Biochemist: The target has a phenylalanine on a short helix near its N-terminus, right against the modelled binder. It is a NifU N-terminal domain-containing protein from Elstera, of the NIF system for FeS cluster assembly, and the binder is a nanobody, numbered sequentially along its chain.

Target: MLPYTAEIFQLSTEIPHLGHLPPPALTVTAVSPVCGSRITLSVRLAAGRVERFAWEVEACALGQASAALIGKRVVGWGATEINETAQVLETLLKSADPLPDAYDWLAPLIPARAVPQRHGSVLLPLRVFQKAF

Starting nanobody: QVQLVESGGGLVQAGGSLRLSCAASGSTVRIYSMGWYRQAPGKERELVAAILFRGGETYYADSVKGRFTISRDNAKNTVYLQMNSLKPEDTAVYYCAASIRGSVGPYWGQGTQVTVSS

Here is the predicted structure of the unmutated complex.
Amino acid sequence: MLPYTAEIFQLSTEIPHLGHLPPPALTVTAVSPVCGSRITLSVRLAAGRVERFAWEVEACALGQASAALIGKRVVGWGATEINETAQVLETLLKSADPLPDAYDWLAPLIPARAVPQRHGSVLLPLRVFQKAF
Amino acid sequence: QVQLVESGGGLVQAGGSLRLSCAASGSTVRIYSMGWYRQAPGKERELVAAILFRGGETYYADSVKGRFTISRDNAKNTVYLQMNSLKPEDTAVYYCAASIRGSVGPYWGQGTQVTVSS
């Protein structure tokens, strides 16, 4: 049974920055092997931080909701913020531990705990940014 | 310059049907997902139905299940909402919203009025 809430579908209509940036933007692709989701990211970094980006997101509703949440926030992040967020999200998905208050904006993804086969799709927005560093 | 244009609203008697359309106007666009929202006077906007273009997964609010059907026309970049067995409480402005290539945030249409008289 898929845990598709109204909030998950609402986020899927809100994915920001869909598209492609021209050179000199770096283009990277990440794929989730289990579910086949794919994100192609075009990103410009300045001083080790995300300055601008665009992406193509091919994912299930959970992956699209994740992309919406991450995409609204990732401009200005560096590798530290990306890696810390990925760790928090991975912990959220794999344990019943409370979500830290600073990350309560990830709470819409809690239903994904019930579908381990989709965790790769949920993490994919962060994995693709990790590849850019 | 992508614009979502709703059409098909109007006045209908209770028990009747309407078919709403949402088309991306202008150049060719890539749509990732689309949702129909509605907002009645004095109420919060609510998601009524949604469709993911990859895989065709759909969502319906409990208040419309069995009465409304969302569908898409792949050739036209158009999404439809077939609304059957309409009730006065379905009266609202209906908006489409979409995740579209080239969007900075969610793209919204301007809305189409649906009025269901008793």

Structural biologist: That is the target's F9, which the nanobody's L47, A50, L52 and Y59 pack against. CDR3 follows the target's S12 to G19, while the nanobody's R30 and R101 form salt bridges with an acidic strand. All structures and binding changes here are computed, with nothing measured. Each trial is compared with the template, the best design so far.

Biochemist: What does L52I+S99K+G102S do to binding?

Structural biologist: It is predicted to weaken binding greatly, and no reliable pose emerges. In CDR2, L52 lies against the target's F9 and A61. In CDR3, S99 hydrogen-bonds to the target backbone from S12 to I15, and G102 pairs backbones with the target's L18. A long lysine may not fit the serine's place, but no single substitution can be blamed.

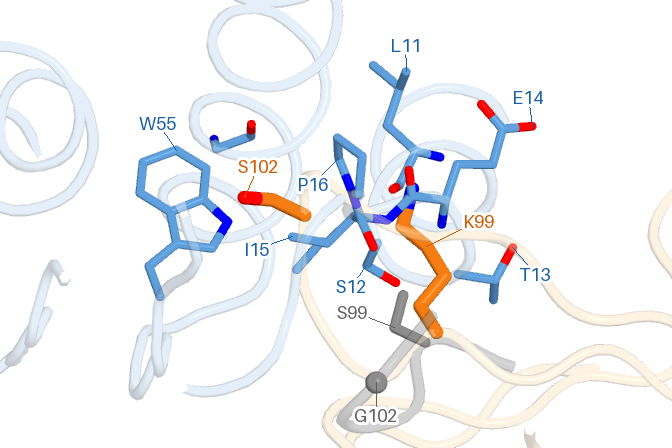
S99K and G102S laid onto the template's pose near the target's S12 to P16, with old side chains gray, new ones orange and target residues blue. Only one of the repeated predictions is pictured each time, with dashes for its possible hydrogen bonds; the text follows the consensus of the predictions, so the two can differ.

Biochemist: Summarise the consequence of Y32P+S99W+R101L.

Structural biologist: Much reduced predicted binding, with no dependable pose. Y32, in CDR1, packs against the target's L18, E56 and V57 and hydrogen-bonds to E56, which R101 also engages. Proline and leucine cannot supply those polar contacts, and S99's hydroxyl goes too, so several losses may add up.

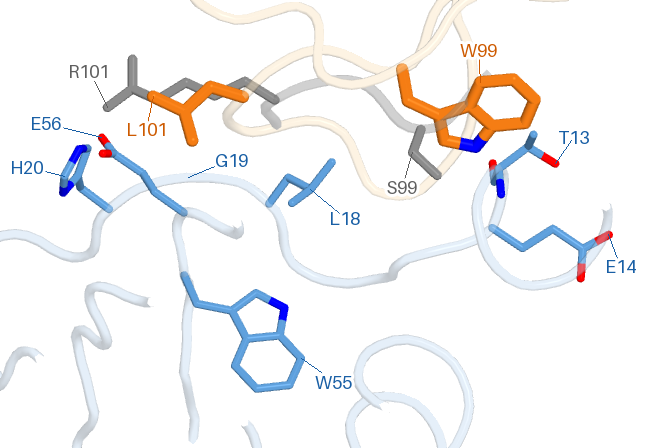
S99W and R101L beside the target's T13, E14, L18 and E56.

Biochemist: Is R54V tolerated without loss of affinity?

Structural biologist: Yes, and predicted affinity even improves. R54, in CDR2, hydrogen-bonds to the target backbone at G36 and E58, whereas valine makes no lasting contact. The nanobody's L52 now also reaches the target's Q64, so perhaps the shorter side chain lets the loop settle better. R54V enters the template.

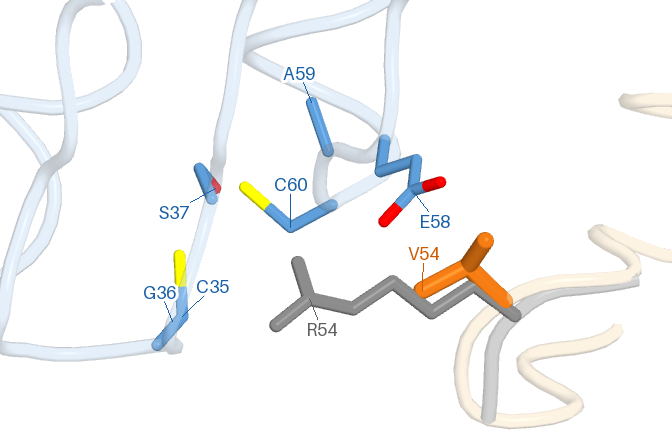
R54V near the target's G36, E58 and A59.

Biochemist: Choose one label for L52Y: beneficial, detrimental or neutral.

Structural biologist: Strongly detrimental, by prediction. L52 sits among the target's F9, C60, A61 and Q64, and with tyrosine the complex cannot be placed with confidence. The larger ring may be hard to accommodate with this template's neighbouring residues and pose.

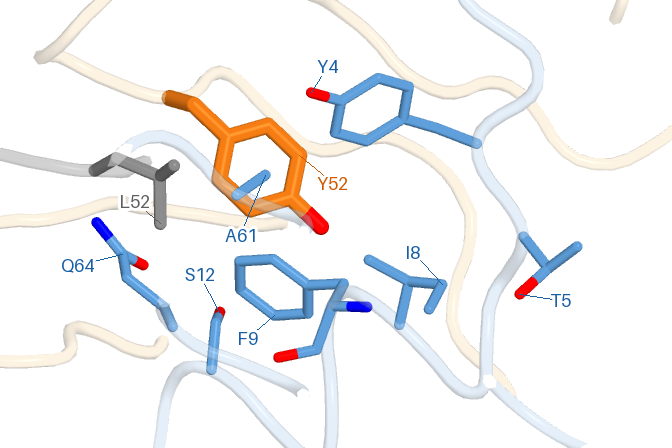
L52Y among the target's F9, A61 and Q64.

Biochemist: How does Y32R+R101V look?

Structural biologist: Very poor; modelled binding deteriorates sharply and the pose is uncertain. Y32 hydrogen-bonds to the target's E56 and R101 forms a salt bridge with it, so both of these partners change at once, which may be too much for this arrangement.

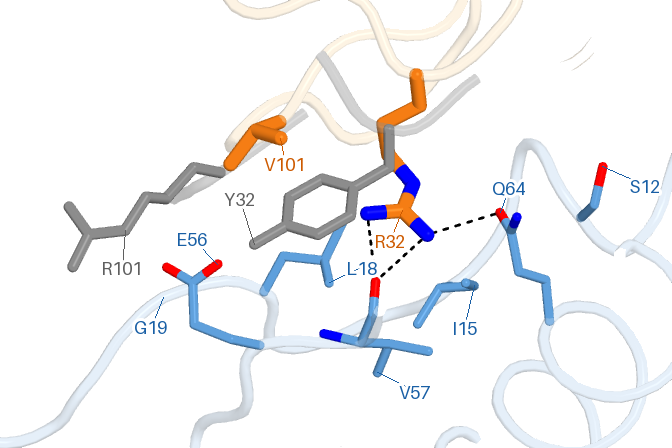
Y32R and R101V around the target's L18, E56 and V57.

Biochemist: What does Y32R do by itself?

Structural biologist: It weakens predicted binding, though less than the pair does. Arginine keeps the packing against the target's L18 and V57, and swaps the E56 hydrogen bond for bonds to Q64 and the V57 backbone. Elsewhere, the nanobody's R30, S33 and Y37 lose polar links to the target's E58, S12 and T13 respectively, which may outweigh the gains.

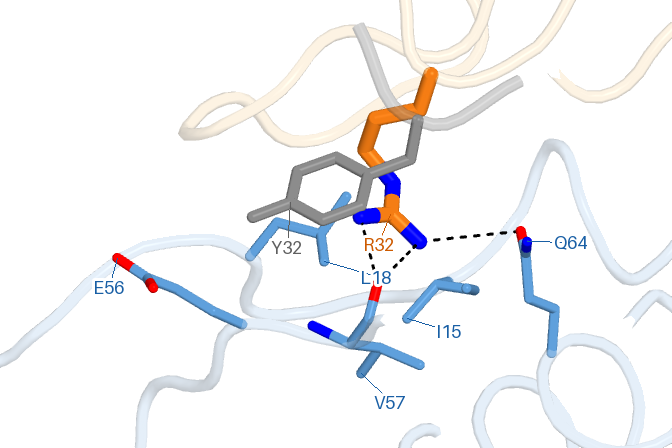
Y32R with the target's L18, E56, V57 and Q64.

Biochemist: And the consequence of Y32R+L52Y+V104E?

Structural biologist: Enhanced binding in the prediction, with a shifted pose. R32 bonds to the target's V57 backbone and lies against Q64, while Y52 packs against the target's F9 and A61 and bonds to the F9 backbone. In CDR3, V104 only grazes the target's P16 and H17, but glutamate rests on P16 and bonds to the H17 backbone. The nanobody's V54 also reaches the target's A59, and R101 takes over from R30 at the target's E58.

Two substitutions that hurt separately thus belong to a better combination, possibly because the new pose suits them. V104E is not isolated, so its share is unknown. All three enter the template.

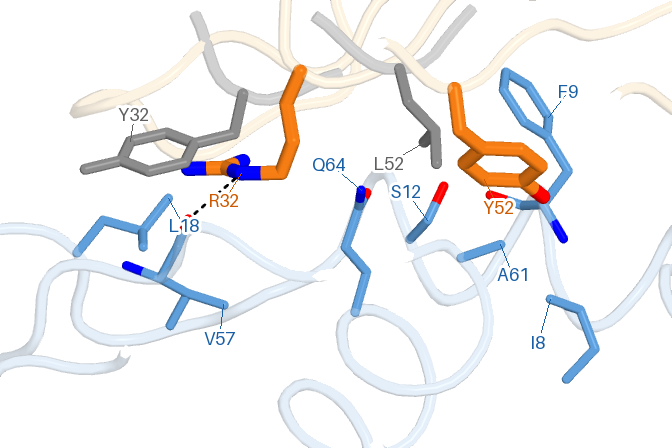
L52Y and Y32R with the target's F9, V57, A61 and Q64.

Biochemist: Is G55Q+Y59T tolerated?

Structural biologist: No, much predicted affinity is lost, and no convincing pose remains. Both positions are in CDR2, where G55 just brushes the target's R118 and Y59 covers the target's T5 and A6. Threonine offers far less surface than tyrosine, and glutamine may strain a loop built around glycine. Either could be responsible.

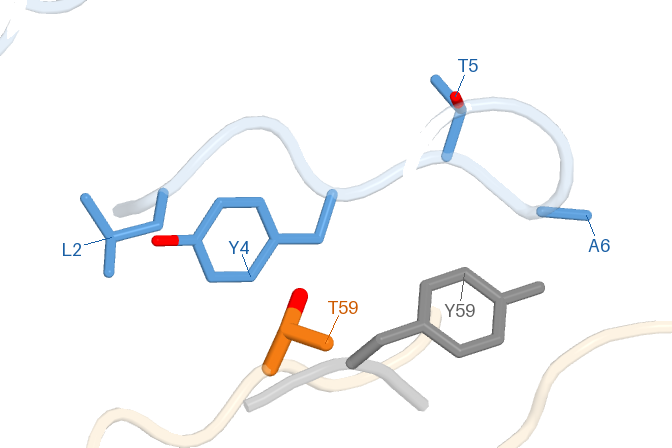
Y59T near the target's Y4, T5 and A6.

Biochemist: Which label fits G55S?

Structural biologist: Detrimental, with a large predicted loss. Serine makes no stable contact where glycine grazed the target's R118. The nanobody's V54 leaves the target's A59, while its E57 picks up the target's L2. Such small changes hardly explain the drop; I suspect the loop needs a backbone shape that glycine adopts most easily.

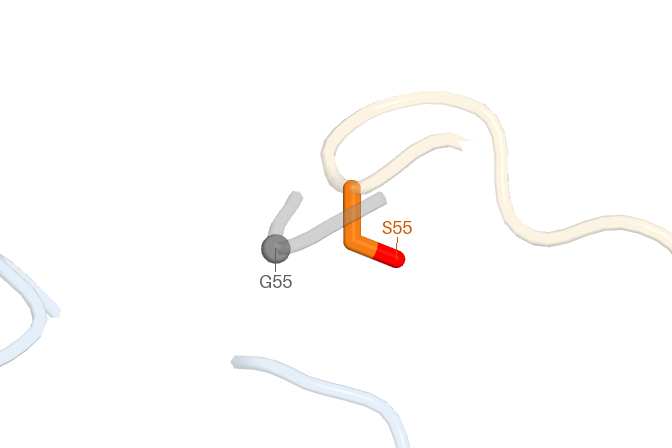
G55S, with no target residue close enough to be drawn.

Biochemist: How does G35P+Y59D look?

Structural biologist: Very poor, with far weaker computed binding and no trustworthy pose. The nanobody's G35, at the end of CDR1, is only just in reach of the target's F9, and proline could distort the strand there. Aspartate replaces the ring covering the target's T5 and A6 with a small, charged group. The two effects cannot be separated.

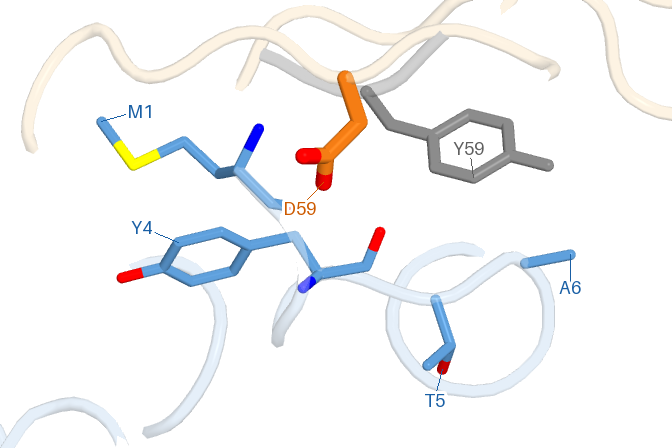
Y59D laid onto the template's pose near the target's Y4, T5 and A6.

Biochemist: What does S99F do to binding?

Structural biologist: It strengthens predicted binding greatly. Serine bonds to the target's S12 backbone and touches T13; phenylalanine gives up the bond and packs against T13. The nanobody's R32 now bonds to that backbone and to the target's Q64, and Y52 trades its bond to the target's F9 for one to S12. Although L47 and Y59 lose a little packing, the ring plausibly covers the helix better while neighbours supply the hydrogen bonds. S99F joins the template.

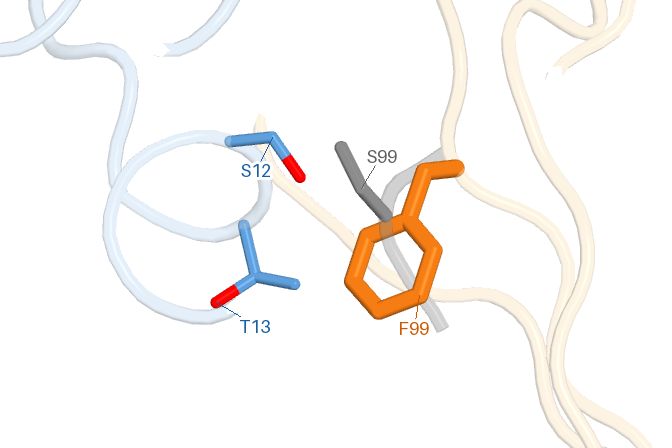
S99F beside the target's S12 and T13.

Biochemist: Summarise the effect of G55I+F99W.

Structural biologist: Greatly reduced modelled binding, and the pose moves. I55 reaches the target's C60, and W99 touches the target's F9 as well as T13. However, the nanobody's R32 stops packing against the target's I15 and Q64, and V54 leaves A59. Added bulk may displace useful contacts, but since even serine is costly at 55, tryptophan need not be the cause.

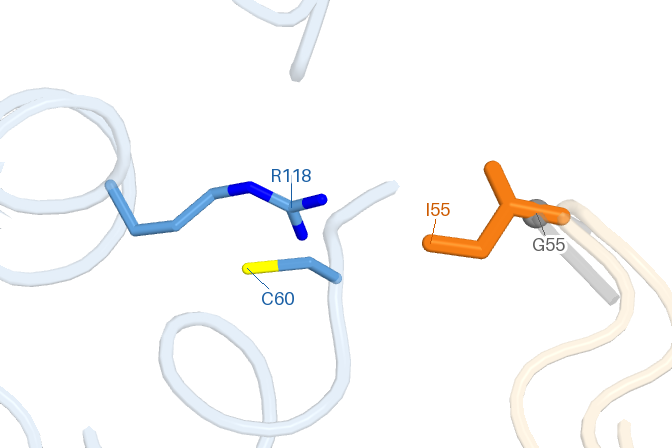
G55I near the target's C60 and R118, with the template laid onto the variant's pose.

Biochemist: Is V29I+R101V tolerated?

Structural biologist: Yes, and affinity is expected to rise. Position 29, in CDR1, has no persistent target contact with either side chain. V101 gives up arginine's salt bridges to the target's E56 and E58, keeps the backbone bond to V57, and packs along all three. The nanobody's R30 regains the target's E58 and F99 reaches F9, though Y52 and E57 lose hydrogen bonds to the target's S12 and Y4.

Valine favors strand geometry, which may suit this backbone pairing, while R30 handles the charges. Still, V29I could contribute, and R101V fared badly alongside Y32R in an earlier template. Both substitutions are carried forward.

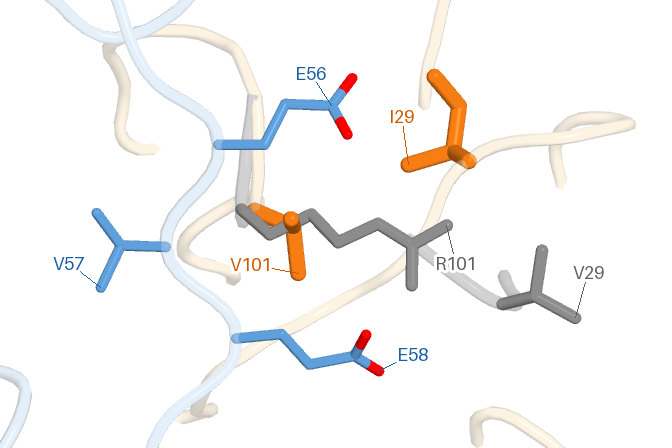
R101V and V29I, with the target's E56, V57 and E58.

Biochemist: Choose a label for R32Y+Y52F.

Structural biologist: Severely detrimental in the prediction, leaving no reliable pose. R32 now bonds to the target's S12 backbone and Q64 and lies against I15, a network tyrosine probably cannot reproduce. Y52, against the target's F9, A61 and Q64, loses only its hydroxyl, but that change is not tested alone.

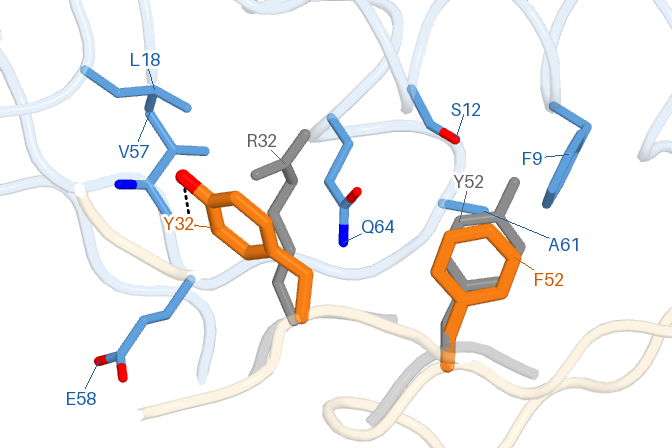
R32Y and Y52F among the target's F9, S12, A61 and Q64.

Biochemist: How does Y52L look?

Structural biologist: Poor; predicted binding deteriorates. Leucine still touches the target's F9 and A61 but no longer Q64, and the nanobody's F99 loses its contact with F9. The preference at 52 has reversed since L52Y was tried alone, suggesting that the ring pays off only with the present neighbours and pose.

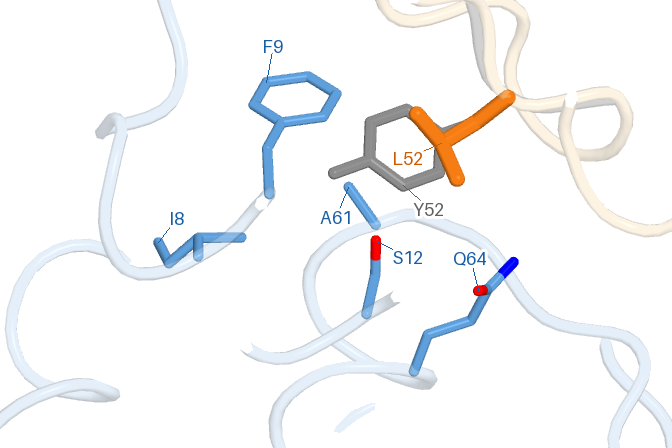
Y52L with the target's F9, A61 and Q64.

Biochemist: What does R32Y+Y52L+V54R do?

Structural biologist: It weakens predicted binding drastically, with no credible pose. Restoring these starting residues removes R32's hydrogen bonds, Y52's reach to the target's Q64 and V54's fit against the target's E58, A59 and C60. The loss exceeds that of Y52L alone, so at least one of the other reversions probably matters.

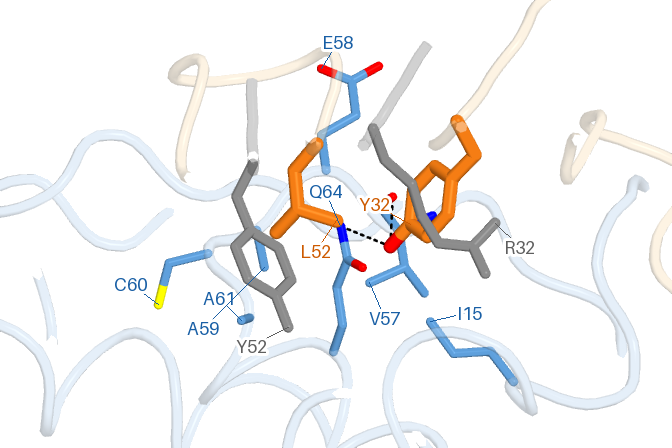
R32Y and Y52L near the target's I15, V57, A61 and Q64.

Biochemist: And the consequence of R30K?

Structural biologist: Essentially unaltered binding, as modelled. In CDR1, arginine forms salt bridges with the target's E56 and E58, whereas lysine keeps only E58. A positive charge may be enough here. The template retains R30.

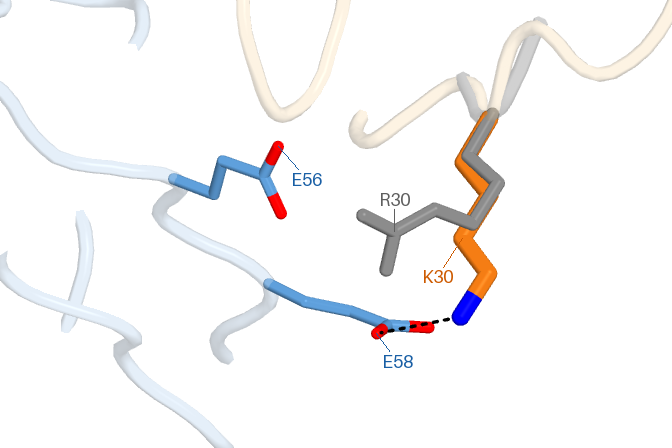
R30K beside the target's E56 and E58.

Biochemist: Which design comes out best overall?

Structural biologist: The one carrying V29I+Y32R+L52Y+R54V+S99F+R101V+V104E. It has a confidently modelled interface and is predicted to bind far better than the start.

Final nanobody: QVQLVESGGGLVQAGGSLRLSCAASGSTIRIRSMGWYRQAPGKERELVAAIYFVGGETYYADSVKGRFTISRDNAKNTVYLQMNSLKPEDTAVYYCAAFIVGSEGPYWGQGTQVTVSS

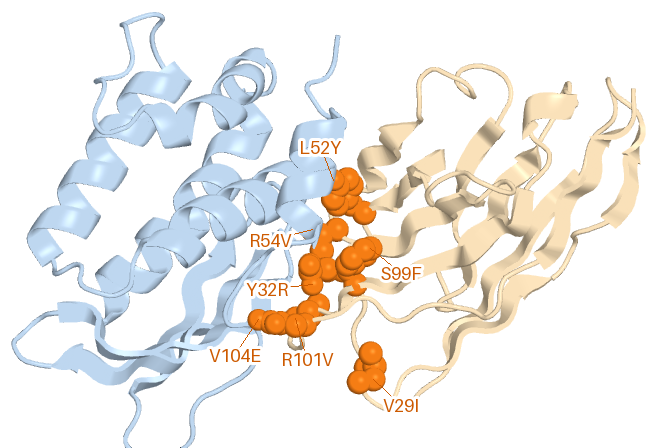
The final complex, with the target pale blue, the nanobody pale orange and side chains that differ from the start as orange spheres.

Biochemist: So what does this target want from a binder?

Structural biologist: The predictions favor nonpolar cover for the target's F9, supplied by the nanobody's L47, A50, Y52 and F99, with the last ring also on T13. They favor arginine at 32 to hydrogen-bond with the target's S12 backbone and Q64, although both R32 and Y52 are liabilities when introduced alone into an earlier template.

Along the target's E56 to C60, they favor compact valines at 54 and, in this setting, 101, with a positive side chain at 30 for the glutamates. At the edges, the nanobody's G102 and E104 bond to the target backbone at G19 and H17, its E57 pairs with the target's R118, and its Y59 covers T5 and A6, though their individual worth is untested.

The predictions argue against replacing G55 or returning to leucine at 52 in this pose. Designs with a small polar residue at 59, lysine or tryptophan at 99, or proline at 32 or 35 also fare badly, but those substitutions appear only in combinations, so the case against each is weaker.